# Binding along the first strand of an archaeal RelE toxin

A tyrosine near the N terminus marks this site on the archaeal addiction module toxin RelE. Our 70-residue starting minibinder pairs with its backbone and also engages its side chain. All structures and changes in binding described here are computed, and none has been checked by experiment.

Target: MYTDIYSEEITKKLAKLKKKDQKQYEKVLKKIDQILDNPQHRYKELHFIMKGVKRVHIGHFVLVFKINHINKIISFEDYDHHDNIYL

Starting binder: QRSFRIPFMVSRRTLEAFVRDPEALFRALEDLGVVKVEVPEVKGPFRIVRVERVDKDRYIVTVKLPEEEQ

In silico complex, binder last:
Amino acid sequence: MYTDIYSEEITKKLAKLKKKDQKQYEKVLKKIDQILDNPQHRYKELHFIMKGVKRVHIGHFVLVFKINHINKIISFEDYDHHDNIYL
Amino acid sequence: QRSFRIPFMVSRRTLEAFVRDPEALFRALEDLGVVKVEVPEVKGPFRIVRVERVDKDRYIVTVKLPEEEQ
């Protein structure tokens, strides 16, 4: 079983999202749960230079995370519009 | 002599795992980048000093390192 931990950045963004758009917030939590249930899936990297940093798209937004298979930890790092993530 | 207080979010299942296994908590904080591993003998006991539920299955947990010895 993989444990989940969240950066300060994504924690703030999720709290804000919950207040502003409950439907989108629930989509993000569902995706997080899917990732935690499928840690062996080959997720795409955020950028080929940033090895080990994974991303999935949720509409026009991007959820950024890292998976540590040795310690079985998934660290959720950021969630933002794709225009803000790839800068 | 300031104690470090580190807030982070986790699910309920992860909070329960951390209560049972402080080493798992330490490793998770290392992966998140809030604790450095370069000096292994500097792993202090992290104590949970605050737990706040922020959603049905999500909690903000604050941990504290003891003050450094003088």
């Amino acid at each position: 079983m993989y444990t989940d931990i969240y950066s300060e950045e994504i924690t703030k963004k999720l709290a804000k999202l919950k207040k502003k758009d409950q439907k989108q917030y629930e989509k993000v939590l569902k995706k997080i749960d899917q990732i935690l249930d499928n840690p062996q899936h080959r997720y795409k990297e955020l950028h080929f230079i940033m090895k080990g940093v994974k991303r999935v798209h949720i509409g026009h937004f991007v959820l950024v995370f890292k998976i540590n298979h040795i310690n079985k930890i998934i660290s959720f790092e950021d969630y933002d519009h794709h225009d803000n993530i790839y800068l | 002599q300031r104690s470090f207080r580190i807030p982070f979010m986790v699910s309920r299942r992860t909070l329960e795992a951390f209560v049972r296994d402080p080493e798992a908590l330490f490793r998770a904080l290392e992966d998140l980048g809030v604790v450095k591993v370069e000096v292994p003998e500097v792993k202090g006991p992290f104590r949970i000093v605050r737990v706040e539920r922020v959603d049905k299955d999500r909690y903000i947990v604050t941990v504290k390192l003891p003050e450094e010895e003088q």

Every swap is in the binder, and each mutant is built on, and compared with, the current lead.

## Helix 2 and the neighbouring strands

For L29→K, predicted affinity is severely compromised. The binder's L29, in helix 2, only grazes target I5, yet with lysine the complex cannot be placed reliably. So small a contact hardly explains that; perhaps the leucine supports the binder's own fold.

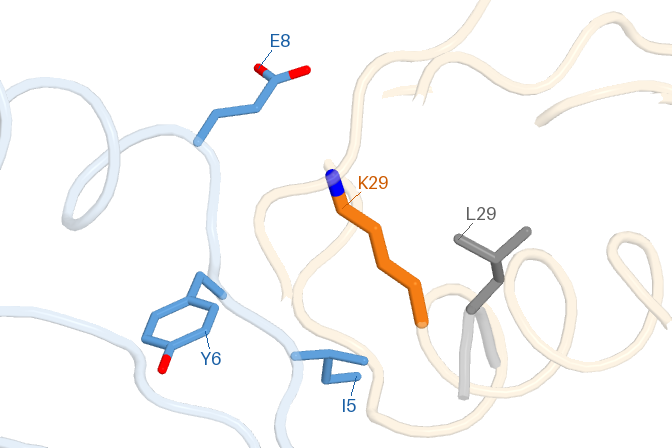
L29→K near target I5, Y6 and E8, with the old side chain gray, the new one orange and target residues blue. Dashes in these pictures mark polar contacts in a single prediction; the text follows the consensus of the predictions, so the two can differ.

In simulations, T14→Y + A28→Y + L32→T binds far less favorably, with no dependable pose. The binder's T14, in helix 1, normally hydrogen-bonds to target D4, while its A28 and L32 cover target I5 from helix 2. The tyrosines may crowd this surface, though no single swap can be blamed.

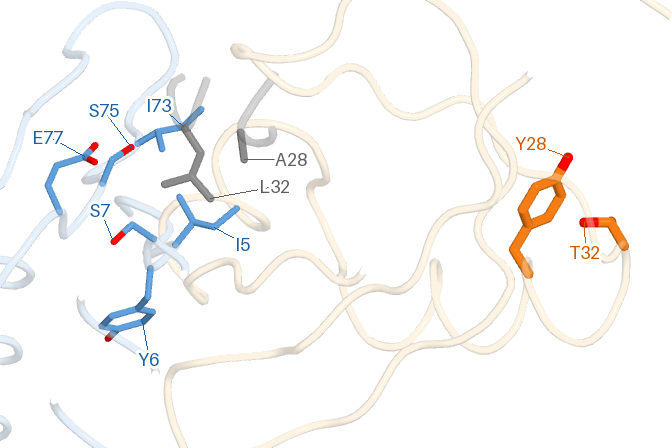
L32→T and A28→Y, laid onto the earlier pose, near target I5, Y6, S7 and I73.

F8→L + M9→T + R58→L weakens predicted binding. In binder strand 1, L8 loses touch with target I5, while T9 keeps methionine's contacts, including the backbone pairing with target Y6. In strand 3, L58 still touches that tyrosine but cannot make arginine's hydrogen bond to it or the salt bridge to target D33.

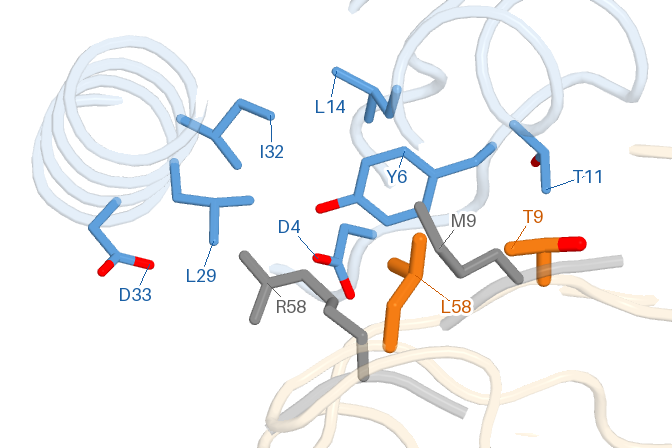
M9→T and R58→L beside target Y6, T11 and D33.

Under D31→Q, computed affinity moves sharply upward. The aspartate in helix 2 meets only target N68. Glutamine keeps that hydrogen bond and adds others to target K66, S75 and the backbone of I73, also resting against I73 and S75. It is longer and can donate as well as accept hydrogen bonds, which probably suits these strands. This mutant becomes the current lead.

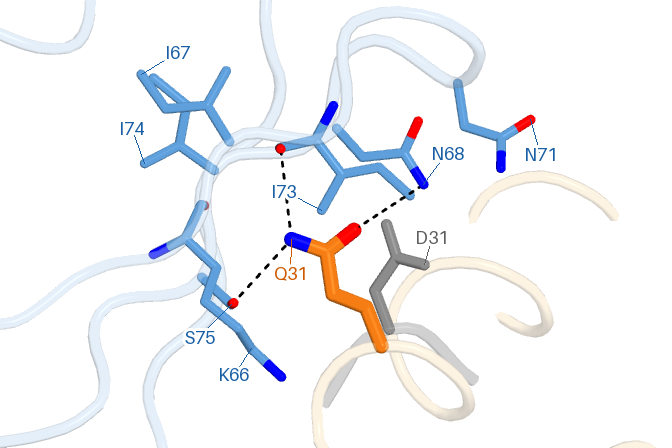
D31→Q among target K66, N68, I73 and S75.

## Helix 1 and strand 1

Predicted affinity improves with V10→A + A17→R + R27→L. In helix 1, where alanine only brushes target T3, R17 lies against it and hydrogen-bonds to both T3 and the backbone of target N71. Binder L27 keeps the contact with N71. A10 gives up target I5, which binder F18 now touches, and binder D55 loses its salt bridge to target K18. The arginine is a plausible contributor, but the swaps are not separated, and all three carry forward in the new lead.

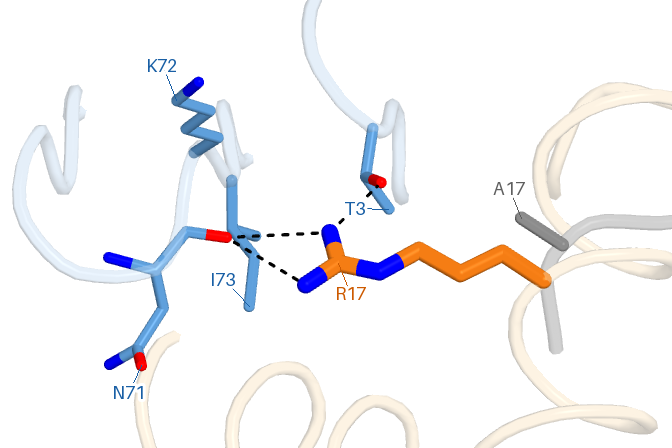
A17→R beside target T3, N71 and I73.

The R17→E mutant is modelled to bind far less favorably and finds no reliable pose. Glutamate cannot donate the hydrogen bond that arginine offers the backbone of target N71. Since earlier designs dock with alanine here, the negative charge itself may be unwelcome.

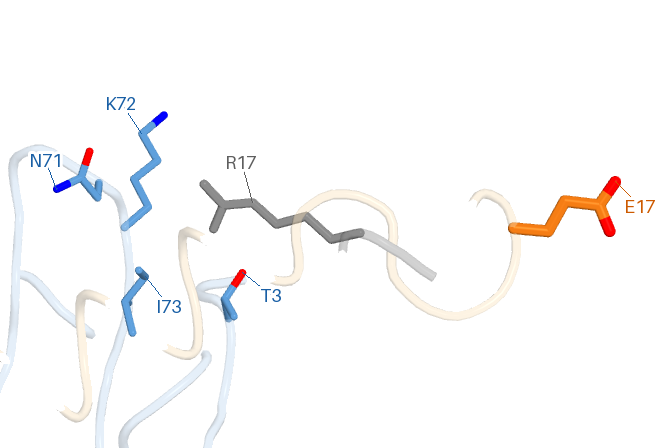
R17→E, laid onto the earlier pose, near target T3, N71 and K72.

F8→D greatly weakens predicted binding, leaving the pose uncertain. The phenylalanine in strand 1 sits against target I5, and a small, charged aspartate is presumably a poor partner for that hydrocarbon side chain.

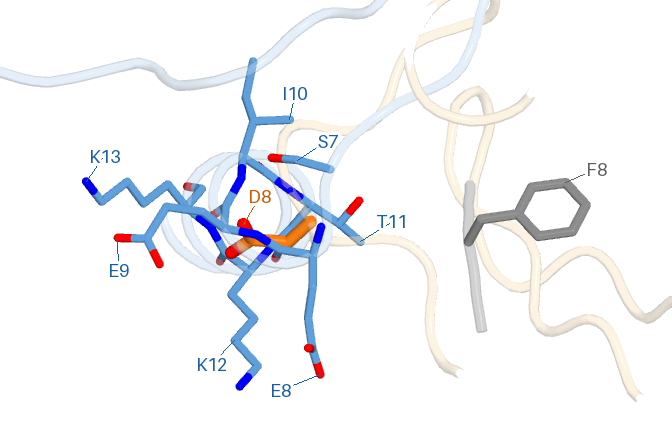
F8→D, laid onto the earlier pose, with target S7 through K13.

Under R2→G + P7→V + T14→S, computed affinity hardly moves, so the lead stays. Binder position 2 has no lasting target contact either way, and V7 picks up target E8. S14 loses target T3 but keeps the hydrogen bonds to target D4, suggesting that the hydroxyl matters more than threonine's methyl.

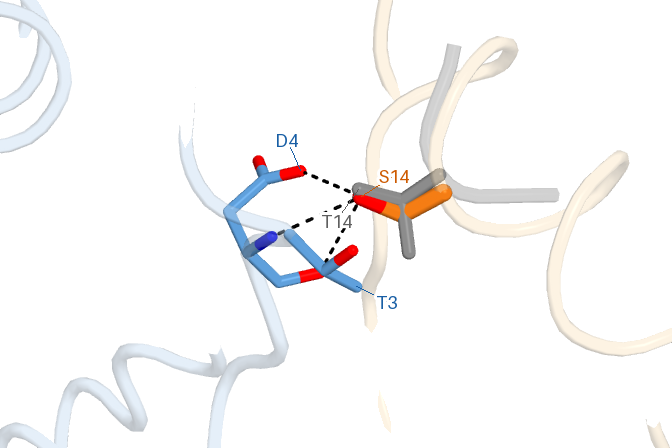
T14→S beside target T3 and D4.

## The strand pairing and its flanks

Predicted affinity is badly compromised by V39→N + D55→M + D57→G. In strand 2, M55 trades a hydrogen bond to target Y25 for nonpolar contact with Y25 and L14. The two loop positions have no stable target contact before or after. Elsewhere, binder F8 leaves target I5 and binder M9 loses its backbone pairing with target Y6, which may be the real cost.

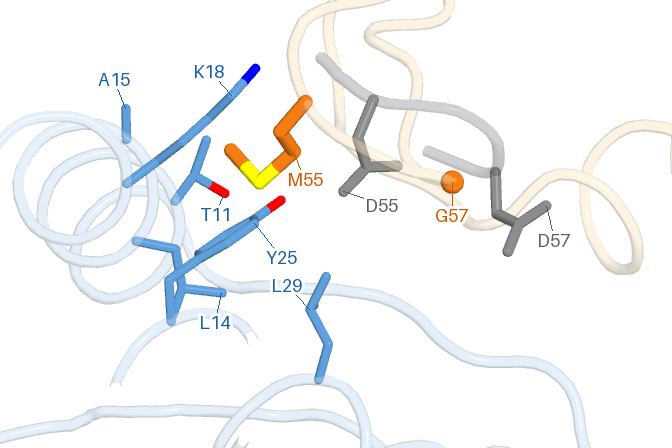
D55→M and D57→G near target L14, K18 and Y25.

In simulations, F8→W + M9→L + F18→Y binds much less favorably, and its placement is unreliable. Both binder phenylalanines touch target I5 in the lead, and M9 lies against target Y6 and T11. A larger ring or an added hydroxyl might fit poorly around I5, but these effects cannot be told apart.

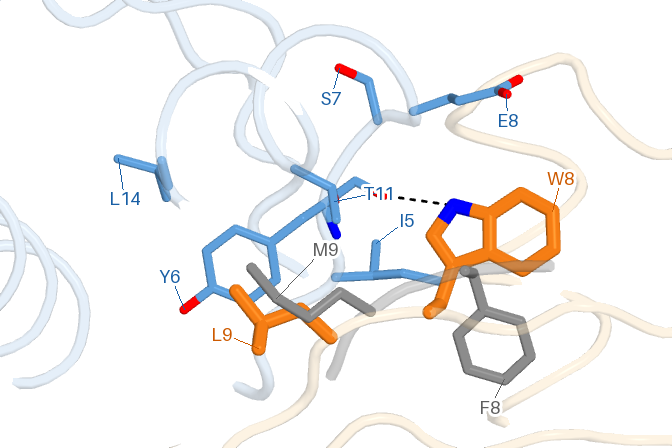
M9→L and F8→W near target I5, Y6 and T11.

F8→I alone weakens predicted binding substantially. Isoleucine still touches target I5, but binder R17 loses its bond to target N71 and binder A28 slips off target I73. Binder D55 regains its salt bridge to target K18, without rescuing the mutant. I would infer that phenylalanine's shape helps seat the whole binder, and that being hydrophobic is not enough.

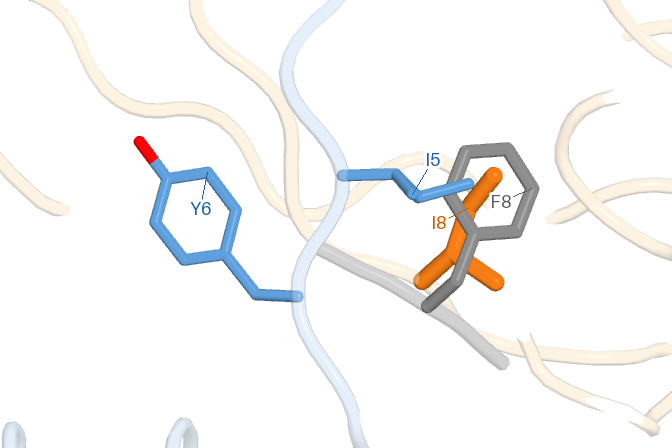
F8→I beside target I5 and Y6.

With I6→V + R13→E + T14→S, computed affinity stays about level, and the swaps are not kept. Binder position 6 remains away from the interface. E13 loses arginine's hydrogen bond to the backbone of target Y2 and only skims target M1, while S14 again holds target D4. The contacts at the target's very N terminus therefore look dispensable.

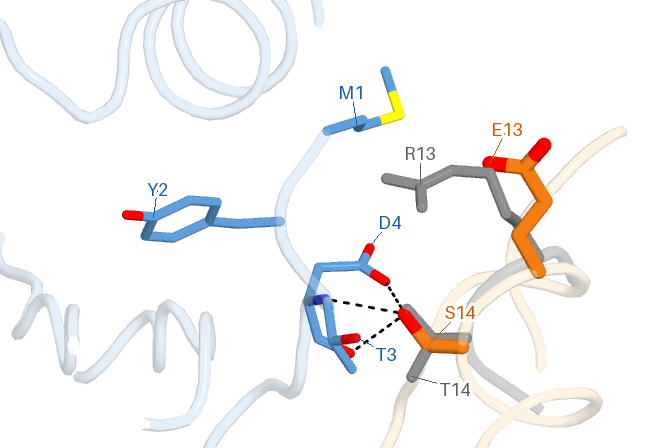
T14→S and R13→E beside target M1, Y2, T3 and D4.

## Contacts around the central strand

Predicted affinity is heavily compromised for R13→L + F18→K + Q31→Y, which yields no trustworthy pose. Lysine puts a charge where binder F18 meets target T3 and I5, and tyrosine is unlikely to reproduce glutamine's bonds around target K66 and S75. Either seems a likelier cause than the swap at the apparently tolerant position 13.

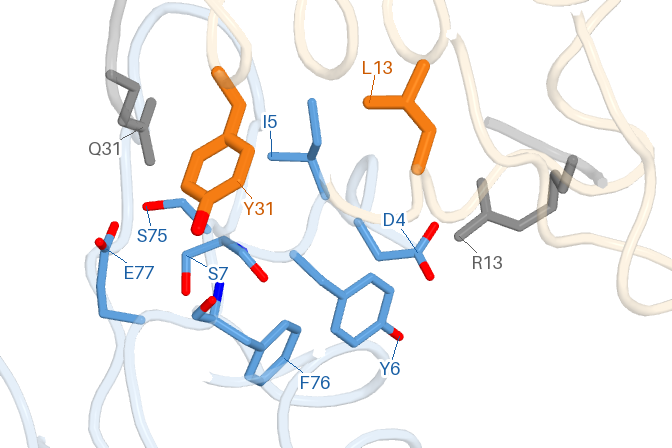
Q31→Y and R13→L, laid onto the earlier pose, near target D4, I5 and S75.

The S11→P mutant binds far less favorably in the model. This strand 1 serine hydrogen-bonds to target D4 through both backbone and side chain. Proline has neither an amide hydrogen nor a hydroxyl and merely rests against D4. The lost bonds probably explain the drop, perhaps along with a distorted strand.

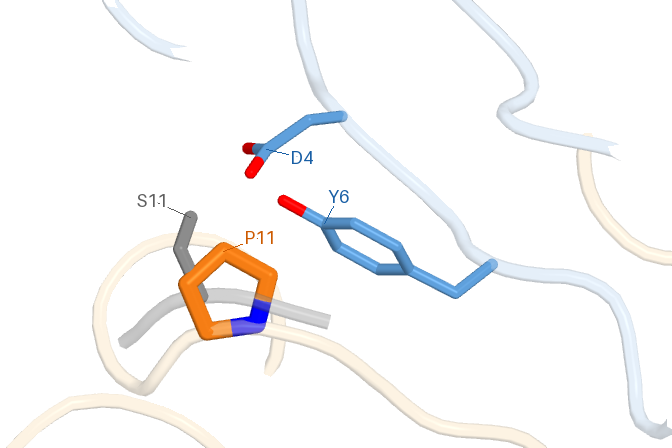
S11→P beside target D4 and Y6.

L32→V + D55→T + I60→A weakens predicted binding. The shorter V32 keeps target I5, S7 and S75 but no longer reaches Y6. T55 exchanges the hydrogen bond to target Y25 for contact with target L29, and A60, in strand 3, falls short of target T11. These small losses may add up.

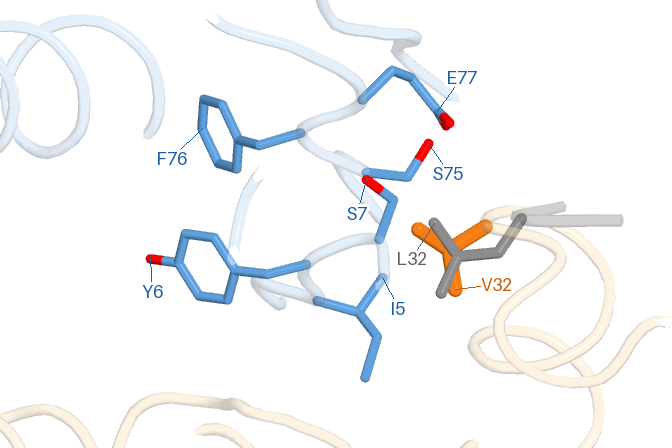
L32→V near target I5, Y6, S7 and S75.

Under T14→K + R17→Y + R58→L, computed affinity falls steeply and no pose is dependable. The swaps replace the binder's hydrogen-bonding partners for target D4, T3, N71 and Y6, along with its salt bridge to target D33. Disturbing so much of the polar interface at once may simply be too much.

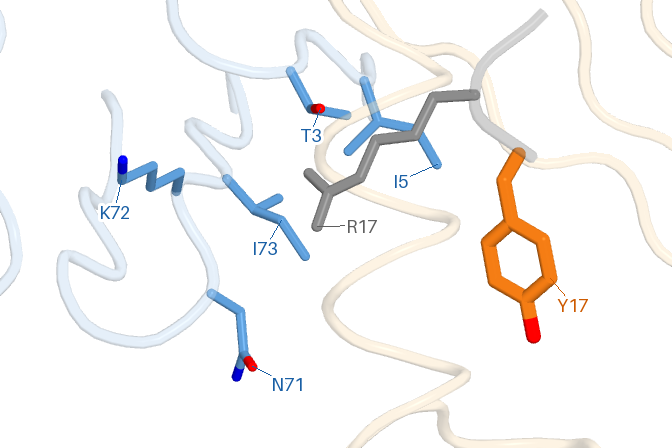
R17→Y, laid onto the earlier pose, near target T3, N71 and I73.

Predicted affinity is strongly compromised with M9→L + R17→Q + I60→P. Binder L9 preserves methionine's contacts, and Q17 still hydrogen-bonds to target T3 but misses N71. P60 loses target T11, and a proline may also disrupt the binder's own strand 3, though its share is not isolated.

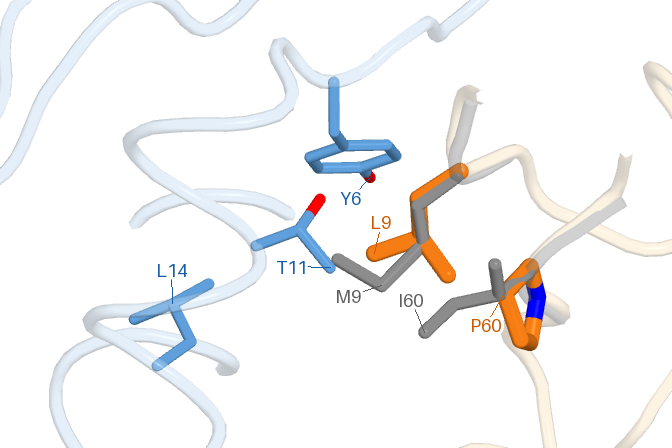
M9→L and I60→P near target Y6, T11 and L14.

## What the site asks of a binder

The best design carries D31→Q + V10→A + A17→R + R27→L. It is predicted to bind far better than the starting binder, with a confidently modelled interface.

Final binder: QRSFRIPFMASRRTLERFVRDPEALFLALEQLGVVKVEVPEVKGPFRIVRVERVDKDRYIVTVKLPEEEQ

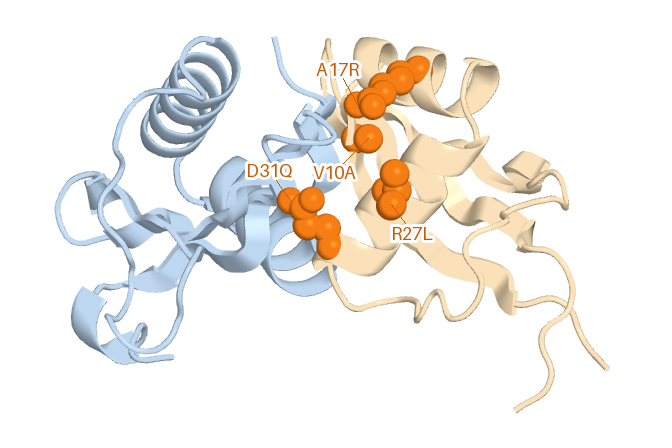
The final complex, with the target pale blue, the binder pale orange and side chains that differ from the start as orange spheres.

The predictions favor a binder that follows the target's first strand, pairing its backbone with target Y6 at binder position 9 and holding target D4 with small hydroxyl residues at 11 and 14. Around target I5 they favor phenylalanine at binder position 8 and, on evidence from combined swaps, F18, a small A28 and a full-length L32.

Beside that nonpolar patch, they favor long hydrogen-bond donors. Binder Q31, reaching target K66, N68, I73 and S75, gives the clearest gain, and R17 suits target T3 and N71. Binder R58, bridging target Y6 and D33, also looks worth keeping, as do D55 against target Y25 and I60 against target T11, though none is tested alone.

Binder positions 2, 6, 7 and 13 appear forgiving. The predictions argue against acidic residues at 8 or 17, isoleucine at 8, proline at 11 and lysine at 29, and more tentatively against bulky side chains at 14, 28 or 31.